Designing a nanobody against a GH25 lysozyme

This site on the GH25 family lysozyme from Lactiplantibacillus plantarum poses a mixed chemical problem. Greasy side chains lie among charged and polar ones, across a helix, a strand and neighbouring loops. A binder has to cover the nonpolar parts while giving any polar group it buries a partner to replace water. Every structure and binding outcome below was computed, not measured.

The target sequence, possibly one domain of the protein, was: MSLNGFDVASYQAGMNVGEVAGDFVLVKATEGIDYTNPEFNGHAKQTLSAGKKLGVYHFIRNDSDIKQQADYFLTVVKPYIGKAMLVLDFENTTGSTIQNQAGVGLAKQWLDYVYQQTGVRSVLYTGD

The starting nanobody was: EVQLVESGGGLVQAGGSLRLSCVASGILSEDYGMAWYRQPPGNERDWVATINKLSTVYADSVKGRFTVSRDNAKNTLYLQMNSLEPEDTATYYCWDLFSDIWGQGTLVTVSS

Here is the predicted structure of the unmutated complex.
Amino acid sequence: MSLNGFDVASYQAGMNVGEVAGDFVLVKATEGIDYTNPEFNGHAKQTLSAGKKLGVYHFIRNDSDIKQQADYFLTVVKPYIGKAMLVLDFENTTGSTIQNQAGVGLAKQWLDYVYQQTGVRSVLYTGD
Amino acid sequence: EVQLVESGGGLVQAGGSLRLSCVASGILSEDYGMAWYRQPPGNERDWVATINKLSTVYADSVKGRFTVSRDNAKNTLYLQMNSLEPEDTATYYCWDLFSDIWGQGTLVTVSS
């Protein structure tokens, strides 16, 4: 499936995602074990209220326990399980490389654990 | 059950190209995706690339030389390998991440 309309770009605070062109919106939920996007709930609710398809994503880090990252994500996105696509964002950052053999292993662990906990397969996203 | 069969390996001169195929039987999940790995003689399997419905990512050692693609109608994953080097000599495997099923591999030998 190609992403039509709105890609996994950064959202601006105060933006009304219901007014953005496109039929699918990806909203950042969490990163690592301790970051939640402050706009997450607002943008997720706006997306569903606009009748758009919703994806919610976790930005994986290689500096903390994968089970803890997944549990943190699931806690934040719990109201949307079954209503939104679950996405793992697997991208390098400044000063941290995860797109390598070890990182693929971490991504697999996260994906398997989330599937085990929810029965819902997540989608891997690697940027472009 | 998912089954994977790789083909297209062979002997090629350094600087040459090959295209590998991985034909799947059974239902694949595009969400987790599929990967190519390679096992050089006497070494462990190394990750090469991963592809799913949203994106593709490559190991640094093959970026710019290898391209992964998929033909959903034929249920086939491809690995186009260009500018081959002797260090690319390995048995190449495809892997379905969700089912954790591996193919039996296809041997690529790159002569210097």
């Amino acid at each position: 499936m190609s992403l039509n309309g709105f890609d996994v770009a950064s959202y601006q605070a105060g933006m009304n995602v219901g007014e953005v062109a496109g039929d699918f919106v990806l909203v950042k939920a969490t990163e690592g074990i301790d970051y939640t996007n402050p706009e997450f709930n607002g943008h997720a609710k706006q997306t569903l209220s606009a009748g758009k398809k919703l994806g919610v994503y976790h930005f994986i880090r290689n500096d903390s326990d994968i089970k803890q990252q997944a549990d943190y994500f699931l806690t934040v996105v719990k109201p949307y399980i079954g209503k939104a696509m679950l996405v793992l964002d697997f991208e390098n950052t400044t000063g941290s490389t995860i797109q390598n053999q070890a990182g693929v292993g971490l991504a697999k662990q996260w994906l398997d654990y989330v599937y085990q906990q929810t029965g819902v397969r997540s989608v891997l996203y690697t940027g472009d | 059950e998912v089954q994977l069969v790789e083909s297209g390996g062979g002997l090629v001169q350094a600087g040459g190209s090959l295209r590998l195929s991985c034909v799947a039987s059974g239902i694949l999940s595009e969400d987790y995706g599929m990967a190519w790995y390679r096992q050089p003689p006497g070494n462990e399997r190394d990750w090469v690339a991963t592809i799913n419905k949203l994106s593709t990512v490559y190991a640094d050692s093959v970026k710019g030389r290898f391209t992964v693609s998929r033909d959903n109608a034929k249920n086939t994953l491809y690995l186009q390998m260009n500018s081959l080097e002797p260090e690319d000599t390995a048995t190449y495997y495809c892997w379905d991440l969700f089912s954790d099923i591996w193919g039996q591999g296809t041997l690529v030998t790159v002569s210097s």

Numbering runs sequentially along each chain, without an antibody scheme. In the starting model, the binder's CDR2 lay along the target's strand, Val123 to Tyr125, and reached Thr126 beyond it. CDR3 met the helix at Lys108 and Tyr115, CDR1 bridged helix and strand, and framework residues Arg45 and Trp47 sat by the target's Gln101. Each round mutated the parent, meaning the best design up to that point.

Round 1 introduced Thr50Ile in CDR2, and predicted affinity increased greatly. The threonine had only grazed the target's Val104 and Leu124, whereas isoleucine rested against both. It keeps threonine's branched shape but replaces the hydroxyl with a longer hydrocarbon arm, which probably suited these nonpolar neighbours. The binder's Tyr32 also gained a hydrogen bond to the target's Asp112. This variant became the parent.

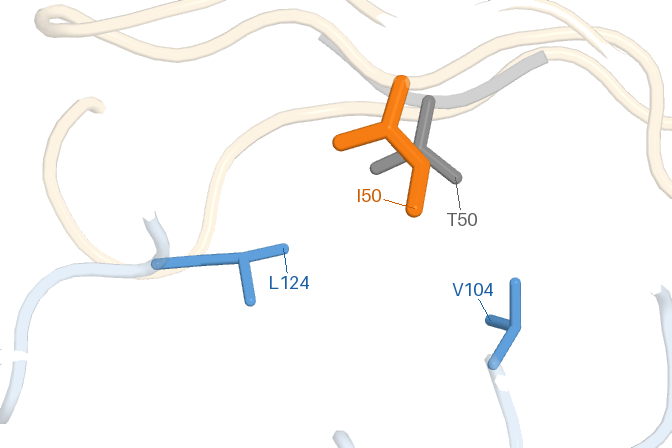
Thr50Ile beside Val104 and Leu124, with the old side chain in gray, the new one in orange and target residues in blue. The close-ups each come from a single predicted structure, whose polar contacts are dashed; only those that persist from model to model count as bonds in the text.

Round 2 tried Leu97Thr in CDR3, which made a far poorer predicted binder. Leu97 had hydrogen bonded through its backbone to the target's Lys108, and the variant could not be placed reliably on the target. Threonine has the same backbone, so that contact alone did not explain the loss.

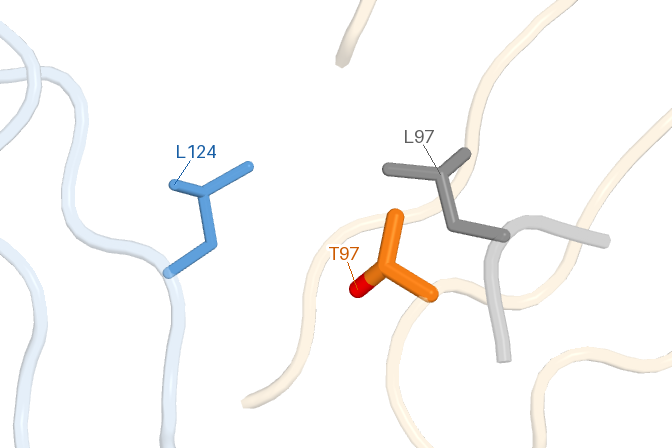
Leu97Thr, shown with the target's Leu124.

In round 3, Tyr32Met and Ser55Arg together were predicted to weaken binding severely. Tyr32, in CDR1, had lain against the target's Leu111 and hydrogen bonded to Asp112 and the helix backbone. Ser55, in CDR2, had hydrogen bonded to Thr126 across the interface. Both hydroxyls were removed and no dependable complex emerged, leaving each mutation's share unclear.

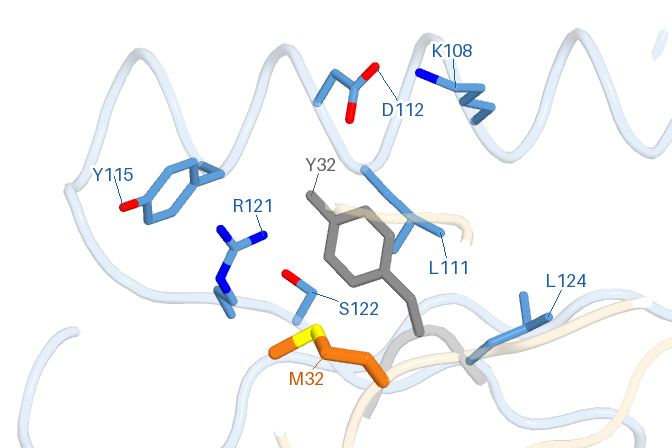
Tyr32Met among the target's Leu111, Asp112, Tyr115 and Arg121.

Round 4 combined Ser55Asn with Phe98Leu, and predicted affinity fell sharply. Asn55 kept a hydrogen bond to the side chain of the target's Thr126 but lost the one to its backbone. In CDR3, Phe98 had touched both Tyr115 and Arg121 of the target, while the smaller leucine reached only Arg121. Either loss could have mattered.

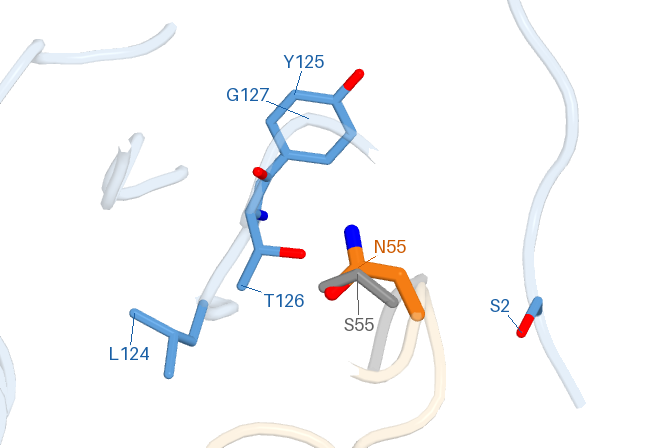
Ser55Asn next to the target's Tyr125, Thr126 and Gly127.

Leu54Glu and Leu97Arg, in round 5, were expected to hurt badly. Leu54 had covered the target's Val123 and Tyr125, a poor setting for a carboxylate, and arginine at 97 may have brought positive charge too near the target's Lys108. Both explanations were tentative, since the mutations came together and the binding mode was uncertain.

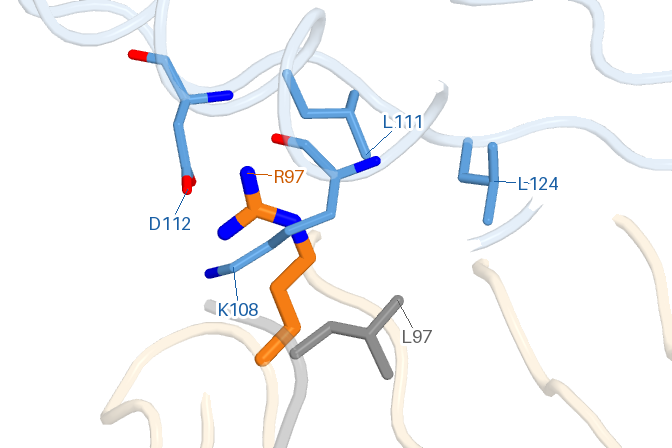
Leu97Arg laid onto the parent's pose, near the target's Lys108, Leu111 and Asp112.

Round 6 tested Leu97Val, and predicted affinity decreased. Valine preserved the backbone hydrogen bond to the target's Lys108, and the binder's Phe98 added one, although its Ser55 lost touch with the target's Tyr125. Valine cost less than the similarly shaped but polar threonine had. Position 97 therefore seemed to prefer a nonpolar side chain, with leucine's shape perhaps supporting the loop.

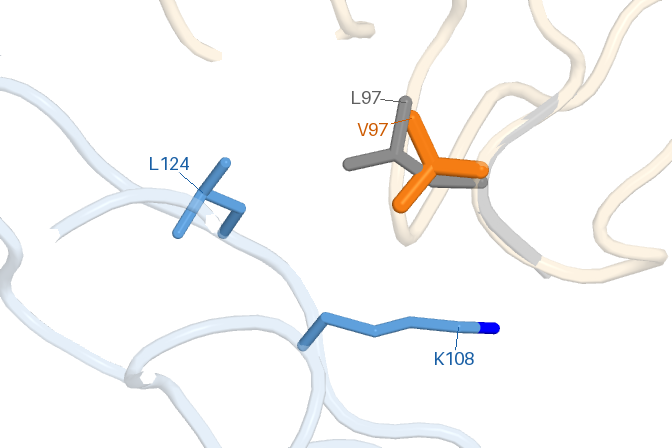
Leu97Val with the target's Lys108 and Leu124.

Tyr32Phe, in round 7, gave a poorer predicted binder. The ring still lay against the target's Leu111 and also touched Arg121, but without the hydroxyl, the hydrogen bonds to Asp112 and the helix backbone vanished. The binder's Asp31 also lost its backbone pairing with the target's Leu124. New CDR2 contacts with Leu124 did not compensate, suggesting that the hydroxyl helped anchor CDR1.

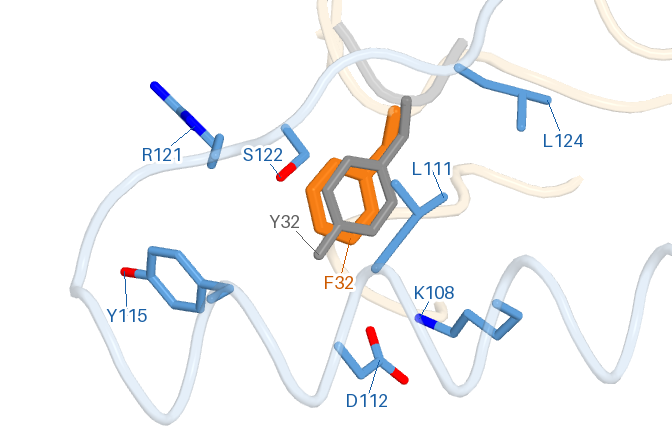
Tyr32Phe beside the target's Leu111, Asp112 and Arg121.

Round 8 made Asn52Leu in CDR2, a change predicted to weaken binding greatly. Asn52 had hydrogen bonded to the backbone of the target's Leu124, and the variant had no trustworthy placement. Leucine may have crowded the strand with a bulkier group that offered its polar backbone nothing.

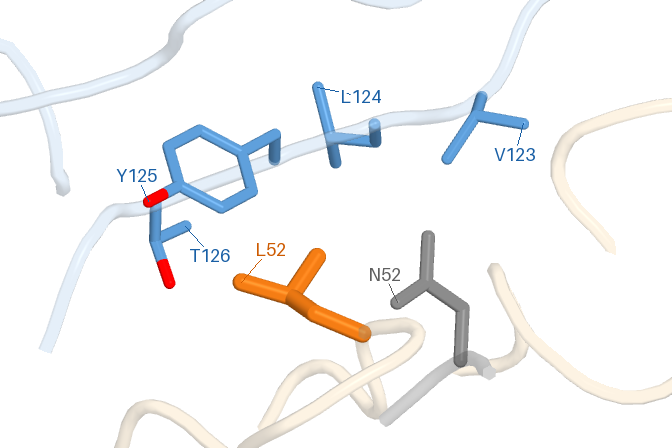
Asn52Leu by the target strand of Val123, Leu124 and Tyr125.

Round 9 paired Tyr32Trp with Asp100Asn, and predicted affinity dropped steeply. Trp32 spread over the target's Leu111, Asp112 and Tyr115 and hydrogen bonded to the backbone of Ser122, but gave up tyrosine's bonds to the helix. Binder position 100, in CDR3, only brushed the target's Lys108 either way, though it lost its charge. The lost helix bonds were a plausible cause, but the pairing left that open.

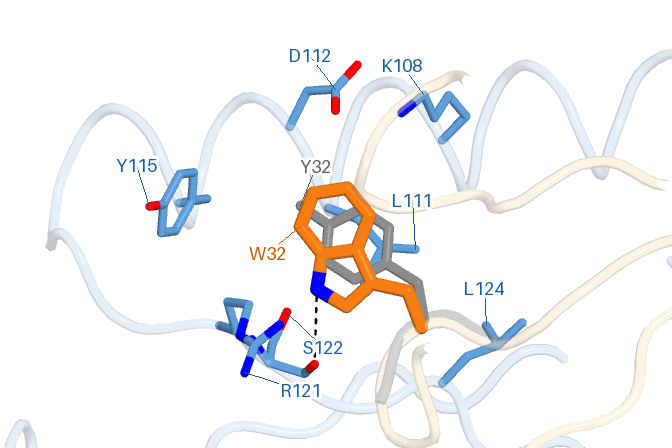
Tyr32Trp with the target's Leu111, Asp112, Tyr115 and Ser122.

Val57Phe in CDR2, the mutation in round 10, was expected to hurt considerably. Valine had sat against the target's Gln99 and Thr126. Phenylalanine kept Thr126, left Gln99 and reached Phe90 and Leu124, while the binder's Ile50 lost its own contact with Leu124. The ring apparently competed for surface that isoleucine already covered well.

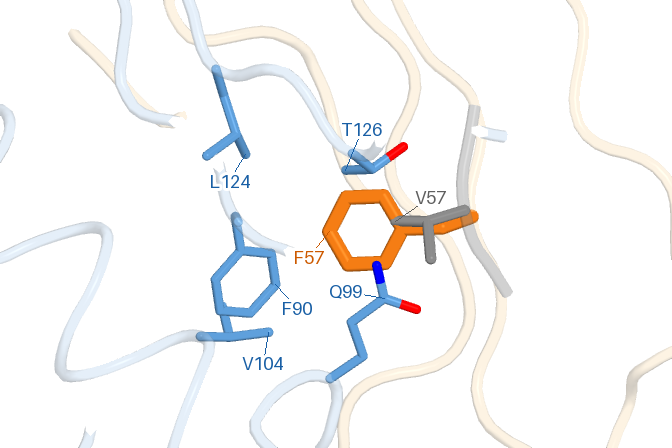
Val57Phe among the target's Phe90, Gln99, Leu124 and Thr126.

In round 11, Asn52Arg produced a much poorer predicted binder. Asparagine's hydrogen bond to the backbone of the target's Leu124 gave way to a complex that could not be modelled with confidence. Arginine can donate hydrogen bonds, yet it fared badly just as leucine had, hinting that space beside the strand was limited.

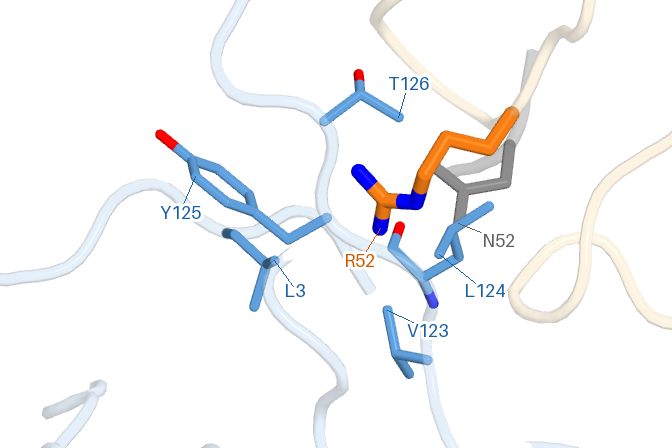
Asn52Arg near the target's Val123, Leu124 and Thr126.

Round 12 took Ser55Arg alone, and predicted affinity decreased sharply. Serine's contacts with the target's Tyr125 and Thr126 were replaced by contacts and backbone hydrogen bonds farther along, at Gly127 and Asp128. Meanwhile the binder's Tyr32 lost its bond to the Asp112 side chain, Ile50 left Val104, and Lys53 left Val123. Accommodating the long side chain seemed to unseat the wider interface.

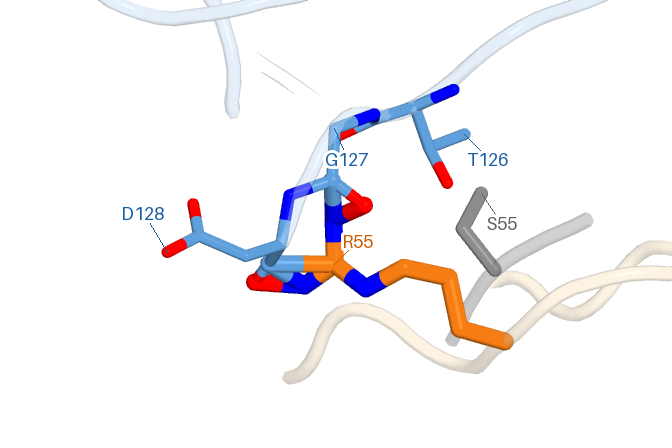
Ser55Arg with the target's Thr126, Gly127 and Asp128, the parent laid onto the variant's pose.

Round 13 brought Tyr32Leu, which was predicted to weaken binding drastically. Leucine could supply neither tyrosine's flat face against the target's Leu111 nor its hydrogen bonds around Asp112, and no convincing complex formed. The penalty exceeded phenylalanine's, implying that the ring mattered as well as the hydroxyl.

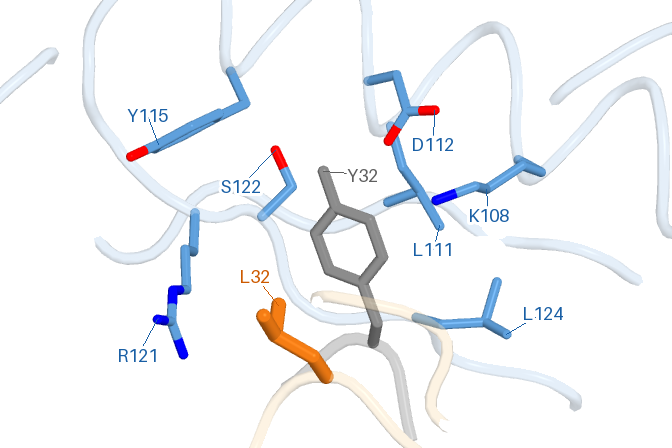
Tyr32Leu laid onto the parent's pose, near the target's Leu111, Asp112 and Arg121.

With Leu54Trp and Ser55Gln in round 14, predicted affinity was far lower. Trp54 kept the target's Val123 but traded Tyr125 for Met1, Ser2 and Leu3. Gln55 retained the hydrogen bonds to Thr126 and added one to the backbone of Gly127, while the binder's Lys53 lost Val123. These larger contacts did not explain the decline, though the added bulk may have strained CDR2.

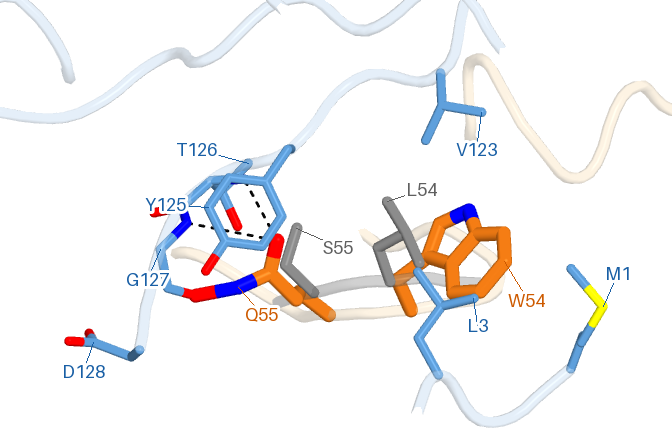
Leu54Trp and Ser55Gln with the target's Met1, Leu3, Val123, Tyr125, Thr126 and Gly127.

Round 15 combined Asn52Gly with Trp95Phe, and the result was a better predicted binder. Glycine gave up asparagine's hydrogen bond and made only glancing contact, but the binder's Lys53 now paired backbone to backbone with the target's Leu124. Ser55 shifted its hydrogen bonds to span the target's Thr126 and Gly127, and Leu54 left Val123. In CDR3, Phe95 lay against the target's Lys108 as tryptophan had. Glycine may have let CDR2 settle against the strand, consistent with the trouble larger residues caused there, but neither mutation was tested alone. Both were carried into the new parent.

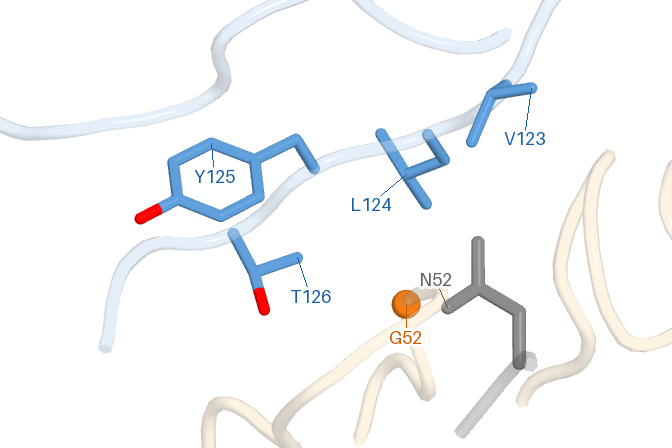
Asn52Gly alongside the target's Val123, Leu124, Tyr125 and Thr126.

Round 16 applied Tyr32Ser and Phe98Leu, which were expected to hurt severely. The parent's rings had both touched the target's Arg121, with Tyr32 also on Leu111 and Phe98 on Tyr115. The variant's position on the target was unresolved. Serine has a hydroxyl but is probably too short to put it where tyrosine did, although the two mutations' effects could not be separated.

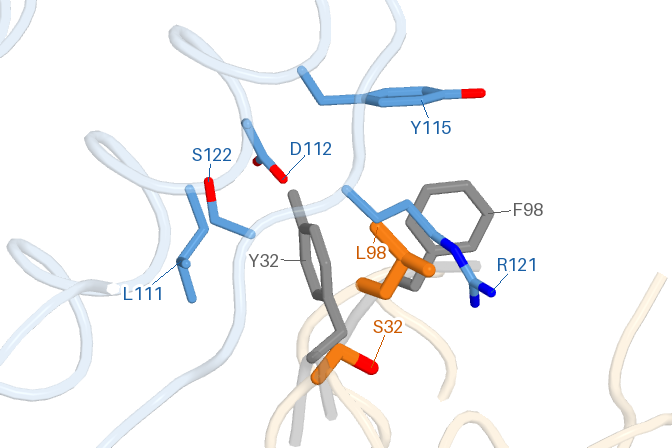
Tyr32Ser and Phe98Leu by the target's Leu111, Asp112, Tyr115 and Arg121.

Tyr32Met by itself, in round 17, greatly decreased predicted affinity. Where tyrosine had engaged the target's Leu111, Asp112 and Arg121, methionine held no consistent contact. Small rearrangements in CDR2, including Ile50 reaching the target's Phe90, did not make up for it. A flexible nonpolar chain appeared unable to replace a rigid ring with a polar tip.

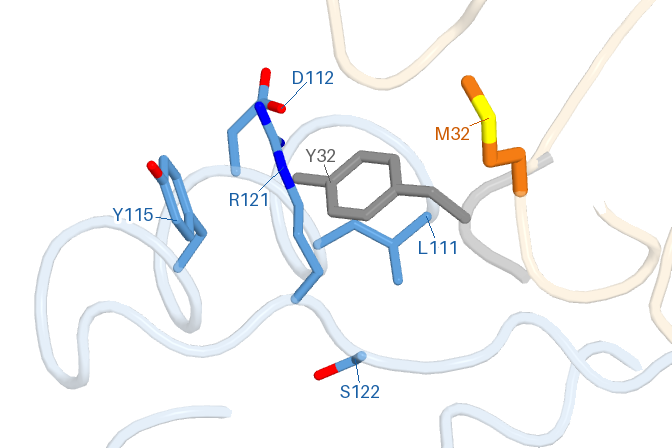
Tyr32Met with the target's Leu111, Asp112 and Arg121.

In round 18, Ser55Asp with Asp100Gln made a far poorer predicted binder, with no reliable bound arrangement. Ser55 had hydrogen bonded to the target's Thr126 and Gly127, and a charged aspartate cannot donate as a hydroxyl does. In this parent, Asp100 formed a salt bridge with the target's Lys108 while sitting near the like-charged Asp112. Glutamine would remove both attraction and repulsion, so its own effect was unclear.

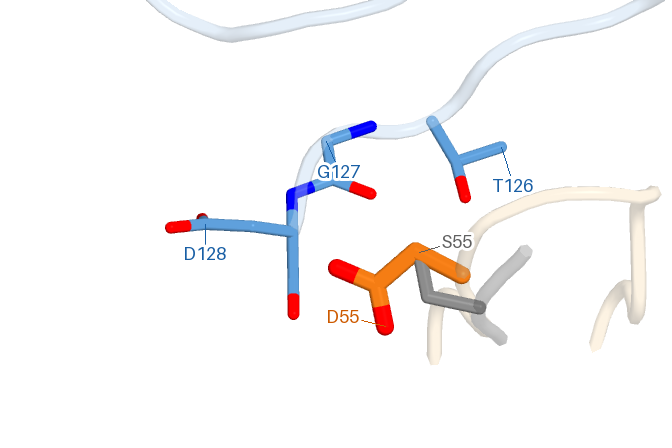
Ser55Asp laid onto the parent's pose, beside the target's Thr126, Gly127 and Asp128.

Round 19 joined Thr56Ser to Phe98Ala, and the pair was predicted to weaken binding substantially. In CDR2, Thr56 had hardly met the target's Thr126, whereas Ser56 hydrogen bonded to it through its own backbone. Ala98 lost the target's Tyr115 and only skimmed Arg121, and the binder's Lys53 lost its backbone pairing with Leu124. The missing ring was a likely contributor, though it was not tested separately.

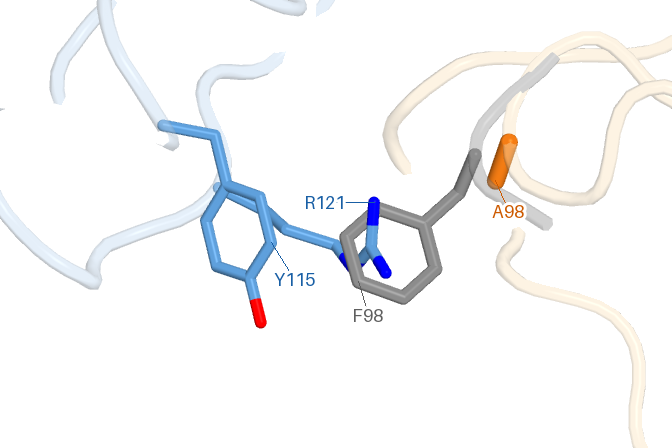
Phe98Ala opposite the target's Tyr115 and Arg121.

The best design overall came from round 15 and carried Thr50Ile, Asn52Gly and Trp95Phe. It was a far better predicted binder than the start, with a confidently modelled interface.

Its sequence was: EVQLVESGGGLVQAGGSLRLSCVASGILSEDYGMAWYRQPPGNERDWVAIIGKLSTVYADSVKGRFTVSRDNAKNTLYLQMNSLEPEDTATYYCFDLFSDIWGQGTLVTVSS

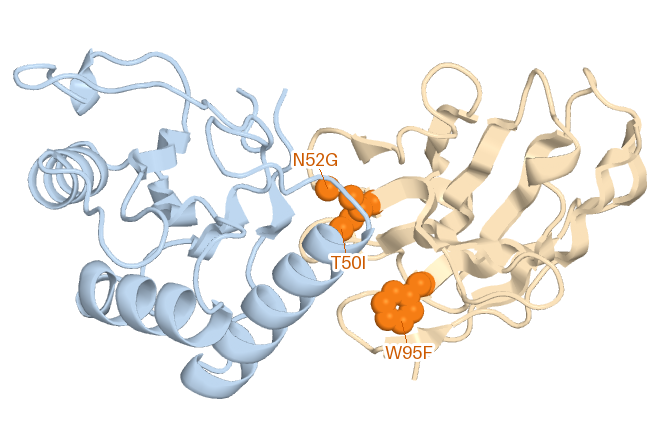
The final complex, with the target in pale blue, the binder in pale orange and the side chains that differ from the start as orange spheres.

Along the target's strand, the predictions favor a compact, closely fitted CDR2. That means isoleucine at binder position 50 to cover Val104 and Leu124, a modest side chain such as valine at 57, and serine at 55 to hydrogen bond around Thr126. They also favor little bulk at 52, although glycine was only tested together with Phe95. In the final model, the backbones of the binder's Asp31 and Lys53 paired with the target's Leu124, and Leu54 covered Tyr125.

On the helix side, the predictions favor tyrosine at binder position 32, with its ring against Leu111 and its hydroxyl by Asp112, and leucine at 97. Phenylalanine at 98, against Tyr115 and Arg121, looks worth keeping, though it was only ever replaced alongside another mutation. The binder's Phe95 and Asp100 met the target's Lys108, and framework Arg45 and Trp47, never varied, held the region around Gln101. The changes the predictions disfavor are extra bulk in CDR2 at 52, 55 or 57, a shorter or polar residue at 97, and losing either the ring or the hydroxyl at 32, even where a substitute makes new contacts.